Interviewer: The target is an LLM class flavin-dependent oxidoreductase from Mycobacteriales: MAKTSTGLRFPAKVGVWWNSEPWPIREAQAIAKDIEAMGFGSLFMPEGGGKDALIESAAFLAATDRLVVGTGIANIHFRIPLPAETGARTLAALYLGRFVLGLGVSHAPTWSRCSKVRTASR

The starting binder is a nanobody, numbered sequentially rather than by an antibody scheme: QVQLVESGGGLVQAGGSLTLSCVASGRTFNILATGWFRQAPGKEREFVAAITTADGYRNYADSVKGRFTISRDDAKNTVYLQMNSLKPEETAVYYCAALAEVEIGGLINLKFYWGQGTQVTVSS

Predicted complex (target, then binder):
Amino acid sequence: MAKTSTGLRFPAKVGVWWNSEPWPIREAQAIAKDIEAMGFGSLFMPEGGGKDALIESAAFLAATDRLVVGTGIANIHFRIPLPAETGARTLAALYLGRFVLGLGVSHAPTWSRCSKVRTASR
Amino acid sequence: QVQLVESGGGLVQAGGSLTLSCVASGRTFNILATGWFRQAPGKEREFVAAITTADGYRNYADSVKGRFTISRDDAKNTVYLQMNSLKPEETAVYYCAALAEVEIGGLINLKFYWGQGTQVTVSS
């Protein structure tokens, strides 16, 4: 079992990148539980304007017990620096070692190759 | 849609071995991972093992590490669970499960599919 108590580590387990924005948040939470139940270590999502990435991350963290949740990536144009920093720090404090903030622009998903498991690109 | 059919369950003495098979058919979806769960009477369903489709990465519950091995035969669309050194507390219905992509209106959702289960009974 990968260590999560002293900081974020990408575990030996693989994760899932999934564009969850089109789906109702309660359905997406159930899917996050299923991802965790299958034994994946992480779930990463993009931010294209359909949902707030920090709020959706909080919903996924609340619905799961051990899953690492992160943005791959949160759009730097959607919030000014202070709310981005404080939101990320709040999630990191509440869910010790389970939240990852990735920042960038919303042109194309570049993170889809980080895990050995992927969704179809669109 | 994806259909999952388990086989290989049965009665075995404690310390014995069984191999479970899960055959996937109707493969119109991209399966991300296939795994095994088990449910003993009066208990919640629990994770046993999983293998990813793309890279063959394997994950096991702590309680079965070193005794169970999951593997995949792509030619047969089959995932196997080799169970060695079985214990009476591992008596349960074993379910195959798959996490798969589903396209809806040009968008990708994820769905979890379950088999009907196969009984494993480990006598002491």
């Amino acid at each position: 079992m990968a260590k999560t108590s002293t900081g974020l580590r990408f575990p030996a387990k693989v994760g899932v990148w999934w564009n969850s924005e089109p789906w109702p948040i309660r359905e997406a939470q159930a899917i996050a539980k299923d991802i965790e139940a299958m034994g994946f270590g992480s779930l990463f999502m993009p931010e294209g304007g359909g949902k707030d990435a920090l709020i959706e991350s909080a919903a996924f963290l609340a619905a799961t017990d051990r899953l690492v949740v992160g943005t791959g990536i949160a759009n730097i144009h959607f919030r000014i620096p202070l709310p981005a920093e404080t939101g990320a720090r709040t999630l990191a404090a509440l869910y010790l070692g389970r939240f990852v903030l990735g920042l960038g622009v919303s042109h194309a998903p570049t993170w889809s190759r980080c895990s050995k498991v992927r969704t179809a690109s669109r | 849609q994806v259909q999952l059919v388990e086989s290989g369950g049965g009665l075995v003495q404690a310390g014995g071995s069984l191999t479970l098979s899960c055959v996937a058919s109707g493969r119109t979806f991209n399966i991300l991972a296939t795994g095994w769960f088990r449910q003993a009477p009066g208990k919640e369903r629990e994770f046993v093992a999983a293998i990813t489709t793309a890279d063959g990465y394997r994950n096991y519950a702590d309680s079965v590490k070193g005794r169970f091995t999951i593997s995949r035969d792509d030619a047969k669309n089959t995932v196997y669970l080799q169970m060695n050194s079985l214990k009476p507390e591992e008596t349960a219905v074993y379910y195959c499960a798959a996490l798969a992509e589903v396209e809806i209106g040009g968008l990708i959702n994820l769905k979890f599919y379950w088999g009907q289960g196969t009984q494993v009974t480990v006598s002491s």

Where do they meet?

Designer: The structures and binding effects here, however plausible, are computed, not measured. The site is largely hydrophobic. The binder's CDR3 loop covers target Trp18, Pro22 and Trp23 and reaches a helix carrying Ile31, Asp34, Ile35 and Met38. CDR1, CDR2 and framework residues gather around target Ala37, Met38 and Phe40.

Interviewer: What does mutating binder Ile108 to Asp do?

Designer: It is predicted to weaken binding. This CDR3 residue loses its backbone hydrogen bonds to target Trp18 and Trp23, and Asp only grazes target Arg113. The binder shifts, also breaking its Asn109 hydrogen bond to target Glu27.

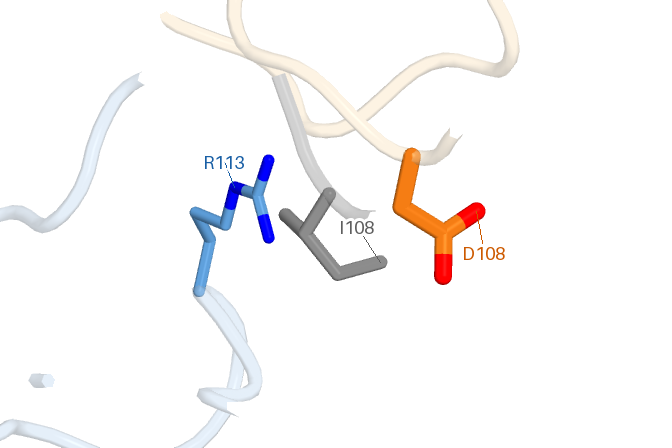
Binder Ile108 to Asp, with the old side chain gray, the new one orange and target Arg113 blue. Here and below, any dashes link polar atoms that lie close in one sampled model; the discussion ignores those that don't recur across predictions.

Interviewer: And Tyr57 to Glu, Leu107 to Val and Leu110 to Phe?

Designer: That mutant comes out far behind in the prediction, with no reliable placement. Originally, Tyr57 touches target Ala12 and Val14, Leu107 meets Pro22 and Trp23, and Leu110 sits among Trp18, Ile31 and Ile35. Phe might crowd that space, but the effects can't be separated.

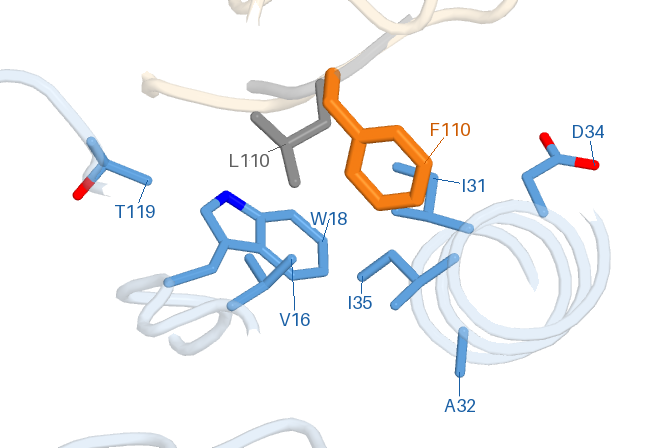
Binder Leu110 to Phe, with target Trp18, Ile31 and Ile35.

Interviewer: What about Ala50 to Gly with Leu99 to His?

Designer: They are predicted to weaken binding greatly, leaving the pose uncertain. Gly removes the CDR2 methyl lying against target Met38, while His puts a polar ring where CDR3 meets target Ile35 and Phe40. Either could cost hydrophobic contact.

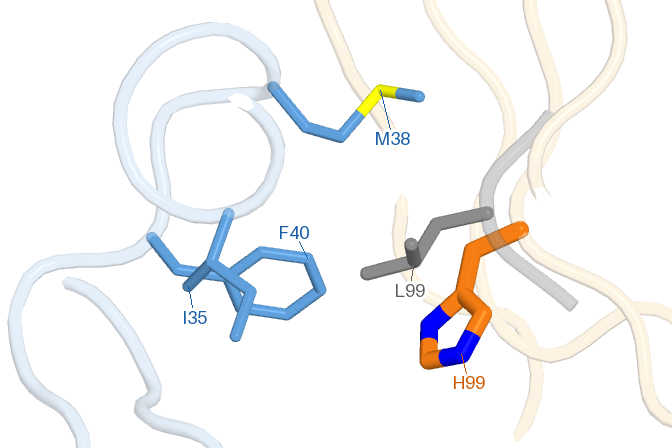
Binder Leu99 to His, with target Ile35, Met38 and Phe40.

Interviewer: Ala33 to Val with Gly106 to Asp?

Designer: The pair falls far behind in the prediction, and no dependable pose emerges. Ala33 in CDR1 rests on target Met38 and Phe40, perhaps without room for branching. Gly106 has no consistent contact, though CDR3 may need its flexibility.

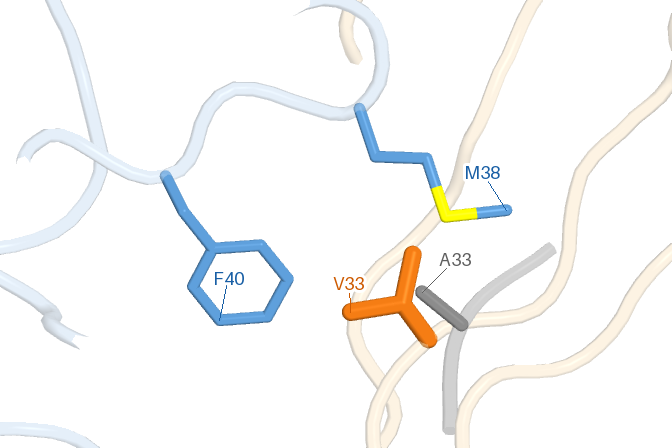
Binder Ala33 to Val, with target Met38 and Phe40.

Interviewer: What about Asn109 to Ser?

Designer: It is predicted to strengthen binding, so this mutant replaces the start as the incumbent. Asn lies against target Trp23 and hydrogen-bonds to Glu27. Ser instead bonds to target Trp18, Trp23 and the Asn19 backbone, and touches Pro22, suggesting its small hydroxyl fits this loop well. The binder shifts, and its framework Arg45 gains a salt bridge to target Asp34.

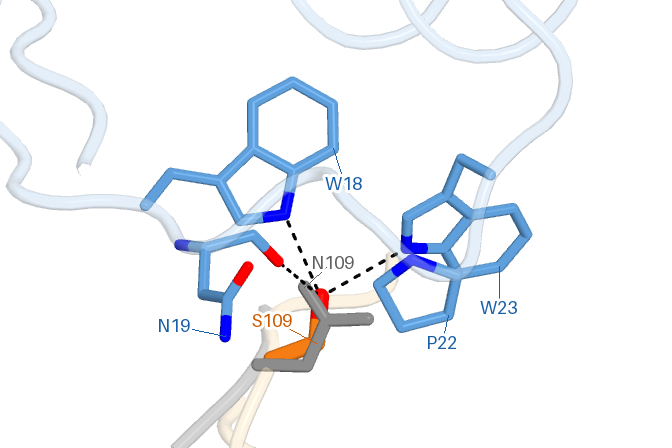
Binder Asn109 to Ser, with target Trp18, Asn19, Pro22 and Trp23.

Interviewer: From there, Tyr57 to Phe and Ser109 to Arg?

Designer: Predicted binding weakens sharply, and the binder can't be placed reliably. Phe removes the hydroxyl from a ring touching target Val14. Arg may be too long for serine's hydrogen-bonding niche, though neither mutation is tested alone.

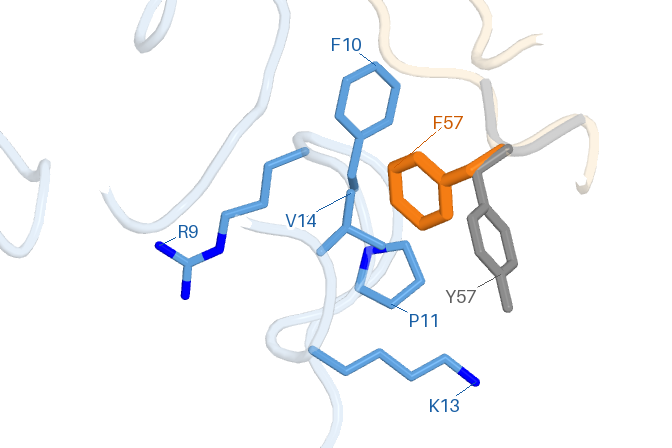
Binder Tyr57 to Phe, with target Phe10, Pro11 and Val14.

Interviewer: Thr53 to Arg, Arg58 to Thr and Leu110 to Ile?

Designer: Together they come out far behind in the prediction. Neither CDR2 position holds a contact before or after. Leu110 touches target Trp18 and bonds through its backbone to Trp23; Ile keeps Trp18 and adds Ile35, but loses that bond. Binder Ser109 also leaves target Pro22, and binder Phe112 leaves target Ile31. Branching near the backbone may distort CDR3.

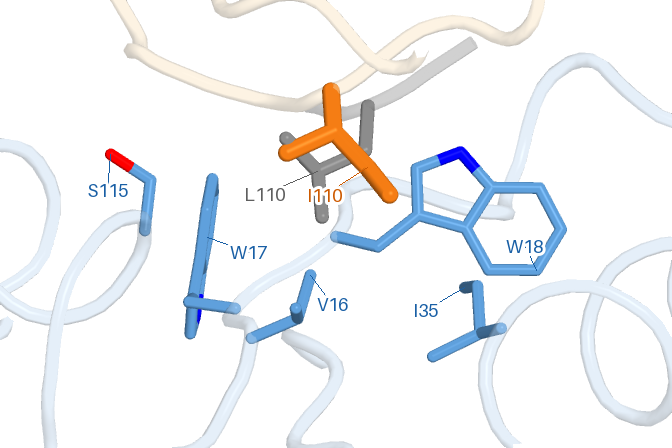
Binder Leu110 to Ile, with target Val16, Trp18 and Ile35.

Interviewer: How do Ala50 to Tyr and Ser109 to Phe fare?

Designer: They are predicted to weaken binding severely, with no trustworthy pose. Both replace small residues with rings, one against target Met38 and one beside target Trp18 and Trp23. Crowding is plausible, and Phe cannot supply serine's side-chain hydrogen bonds.

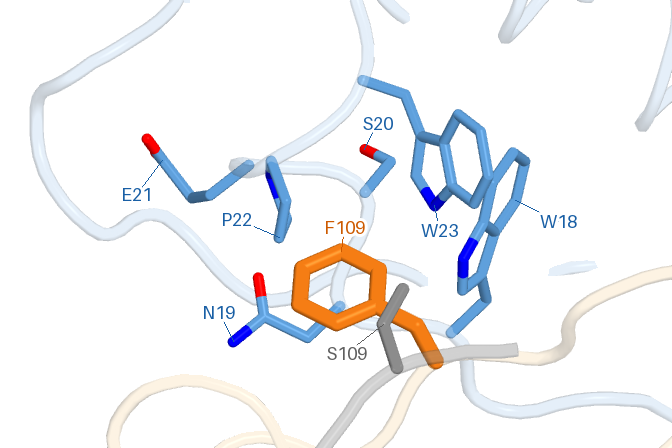
Binder Ser109 to Phe, with target Trp18, Asn19, Pro22 and Trp23.

Interviewer: Ala54 to Arg with Leu110 to Ile?

Designer: This mutant lands far behind the incumbent in the prediction. Arg54 gives CDR2 a new contact with target Lys116, and Ile110 meets target Val16, Trp18 and Ile35. But the backbone bond to target Trp23 disappears again, and the shifted binder's Ile104, Leu107 and Ser109 all leave target Pro22. That casts suspicion on Ile110 without isolating it.

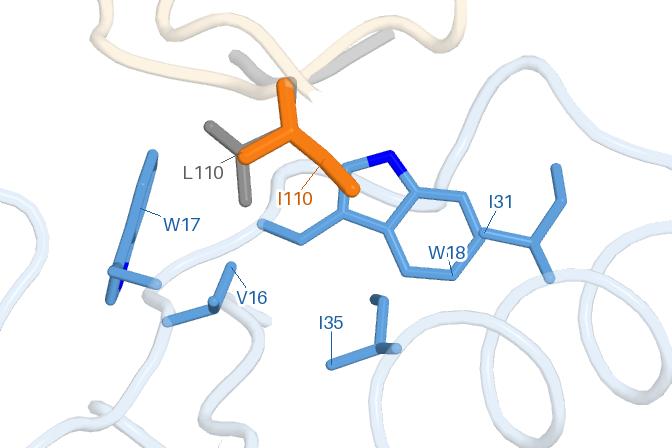
Binder Leu110 to Ile, with target Val16, Trp18, Ile31 and Ile35.

Interviewer: Tyr57 to Arg, Ile108 to Val and Phe112 to Asp?

Designer: Binding is predicted to weaken greatly, and the new contacts are uncertain. In the incumbent, Tyr57 touches target Val14, Ile108 only brushes Asn19, and Phe112 covers Ile31, Asp34, Ile35 and Met38. Asp112 would remove that broad cover and bring a like charge beside target Asp34, a likely contributor.

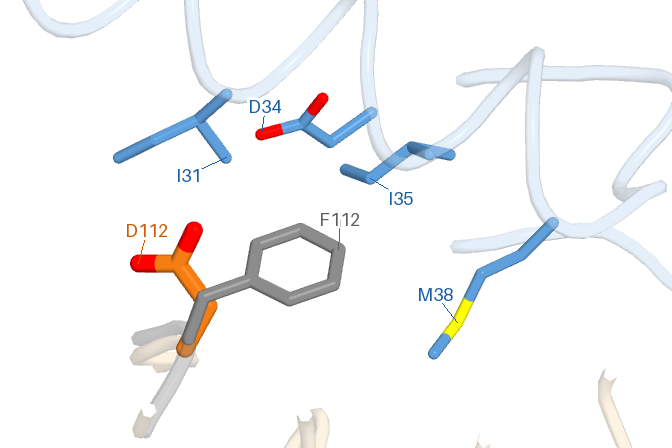
Binder Phe112 to Asp, with target Ile31, Asp34, Ile35 and Met38.

Interviewer: Ile104 to Tyr, Ile108 to Met and Phe112 to Ile?

Designer: The prediction puts these CDR3 mutations far behind, without a settled pose. Ile112 is hydrophobic but may not span the target helix as a ring does. Tyr104 could also disturb contact with target Pro22 and Trp23, and Met108's share is unknown.

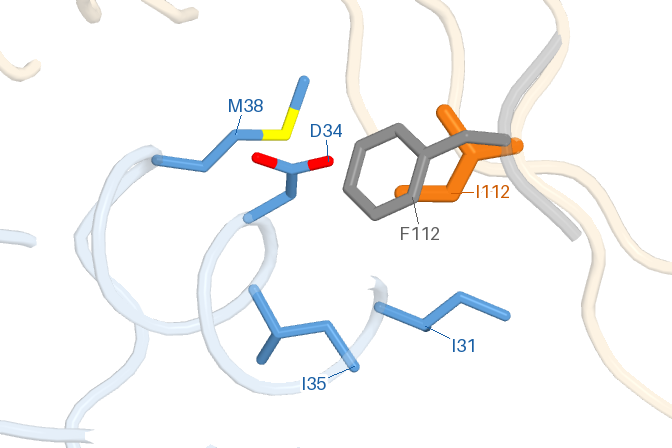
Binder Phe112 to Ile, with target Ile31, Asp34, Ile35 and Met38.

Interviewer: Ala50 to Arg, Thr52 to Val and Leu107 to Ala?

Designer: They are predicted to weaken binding by a wide margin. Arg50 keeps contact with target Met38 and bonds to its backbone. Val52 skims target Val14, Phe40 and Ser115, where Thr has no regular contact, and Ala107 touches target Trp23 as well as Pro22. Binder Glu101 even gains a salt bridge to target Lys116. However, the binder shifts: its Ile104 and Ser109 leave target Pro22, and its Leu110 loses the bond to target Trp23. Those losses may outweigh the gains.

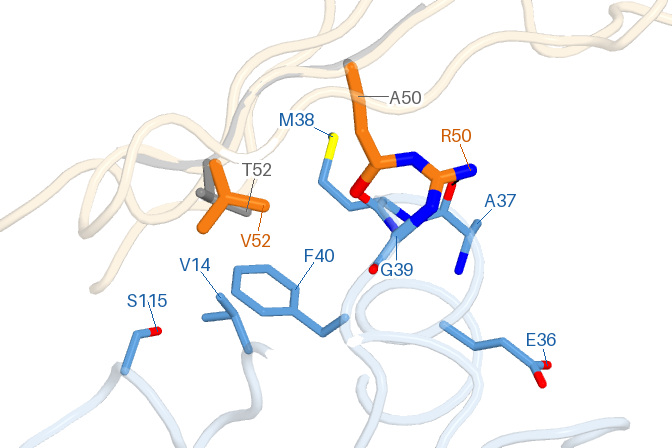
Binder Ala50 to Arg and Thr52 to Val, with target Val14, Met38 and Phe40.

Interviewer: Ala33 to Trp with Ala50 to Leu?

Designer: This pair comes out far behind in the prediction, with no reliable docking. The alanines sit against target Phe40 and Met38 respectively, so larger side chains may push the surfaces apart despite being hydrophobic.

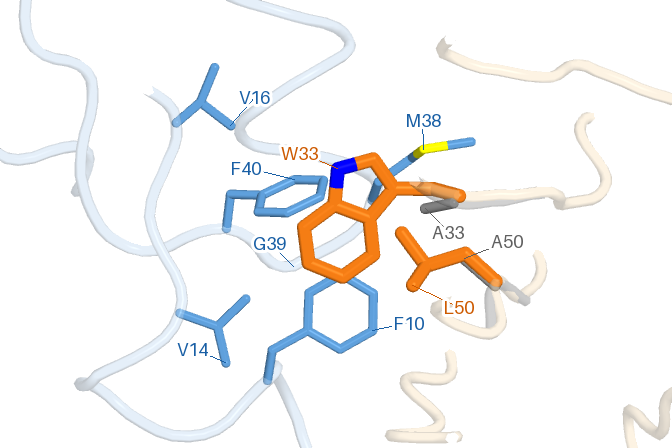
Binder Ala33 to Trp and Ala50 to Leu, with target Met38, Gly39 and Phe40.

Interviewer: Arg58 to Thr with Glu101 to Arg?

Designer: The mutant comes out ahead in the prediction and becomes the incumbent, keeping Ser109. Unlike Arg58, Thr58 lightly touches target Leu8, Arg9 and Phe10, and binder Lys65 gains contact with target Leu8. Position 101 in CDR3 has no consistent contact either way. These modest changes don't clearly explain the gain or show which mutation matters.

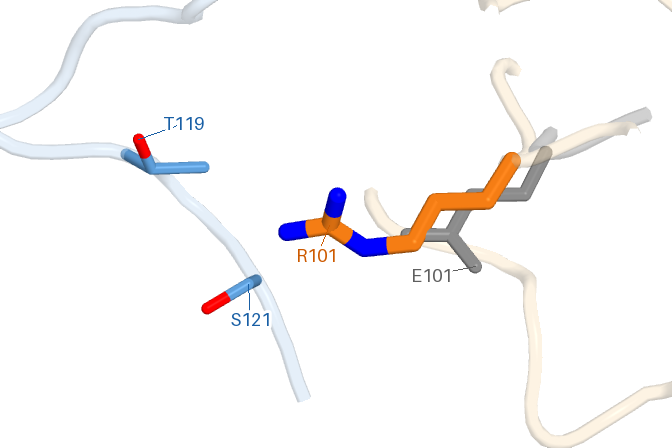
Binder Glu101 to Arg, with target Thr119 and Ser121.

Interviewer: Thr52 to Ile, Ile108 to Asp and Ser109 to Asn?

Designer: They are predicted to strengthen binding, and all are kept. Position 52 trades target Phe10 for Val14, Gly39 and Phe40, a nonpolar patch suited to Ile. Position 108 goes from grazing target Asn19 to grazing Trp17. Asn109 retains the bond to the target's Asn19 backbone but gives up those to both tryptophans. As the pose shifts, binder Leu110 gains a backbone bond to target Trp18 and binder Phe37 reaches target Asp34, while binder Tyr57 leaves target Pro11 and Val14. Asp108 beside Asn109 fares worse in the starting background, so context appears to matter, and no single mutation earns the credit.

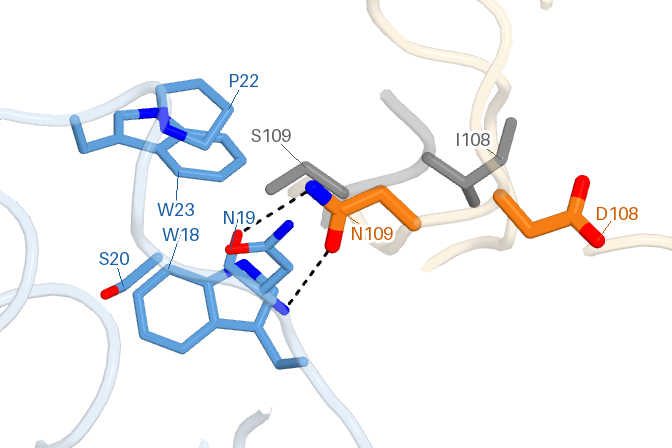
Binder Ser109 to Asn and Ile108 to Asp, with target Trp18, Asn19, Pro22 and Trp23.

Interviewer: Which design is best overall?

Designer: That one, far ahead of the start in the prediction and with a confidently modelled interface. It differs by Ile52, Thr58, Arg101 and Asp108: QVQLVESGGGLVQAGGSLTLSCVASGRTFNILATGWFRQAPGKEREFVAAIITADGYTNYADSVKGRFTISRDDAKNTVYLQMNSLKPEETAVYYCAALARVEIGGLDNLKFYWGQGTQVTVSS

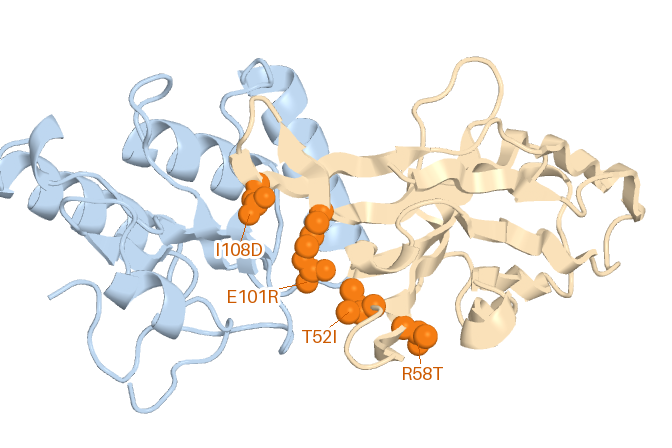
The final complex, with the target pale blue, the binder pale orange and side chains that differ from the start as orange spheres.

Interviewer: What does this target want from a binder?

Designer: The predictions favor closely fitted hydrophobic contact: aromatic Phe112 across the target helix, Leu110 on target Val16 and Trp18, Leu99 and Ile52 on target Phe40, and Ile104 on target Pro22. Small Ala33 and Ala50 suit target Phe40 and Met38. Framework Phe37 and Phe47 also cover the helix, while binder Arg45 pairs with target Asp34. Binder position 109 favors a compact hydrogen-bonding residue, Ser or Asn depending on context, facing the target's Asn19 backbone.

They disfavor bulk at binder positions 33, 50 and 109, and replacing Leu110 or Phe112, though that evidence comes from combined mutations. Extra peripheral contacts seem a poor trade for loosening CDR3 from the target's Trp18 to Trp23 stretch.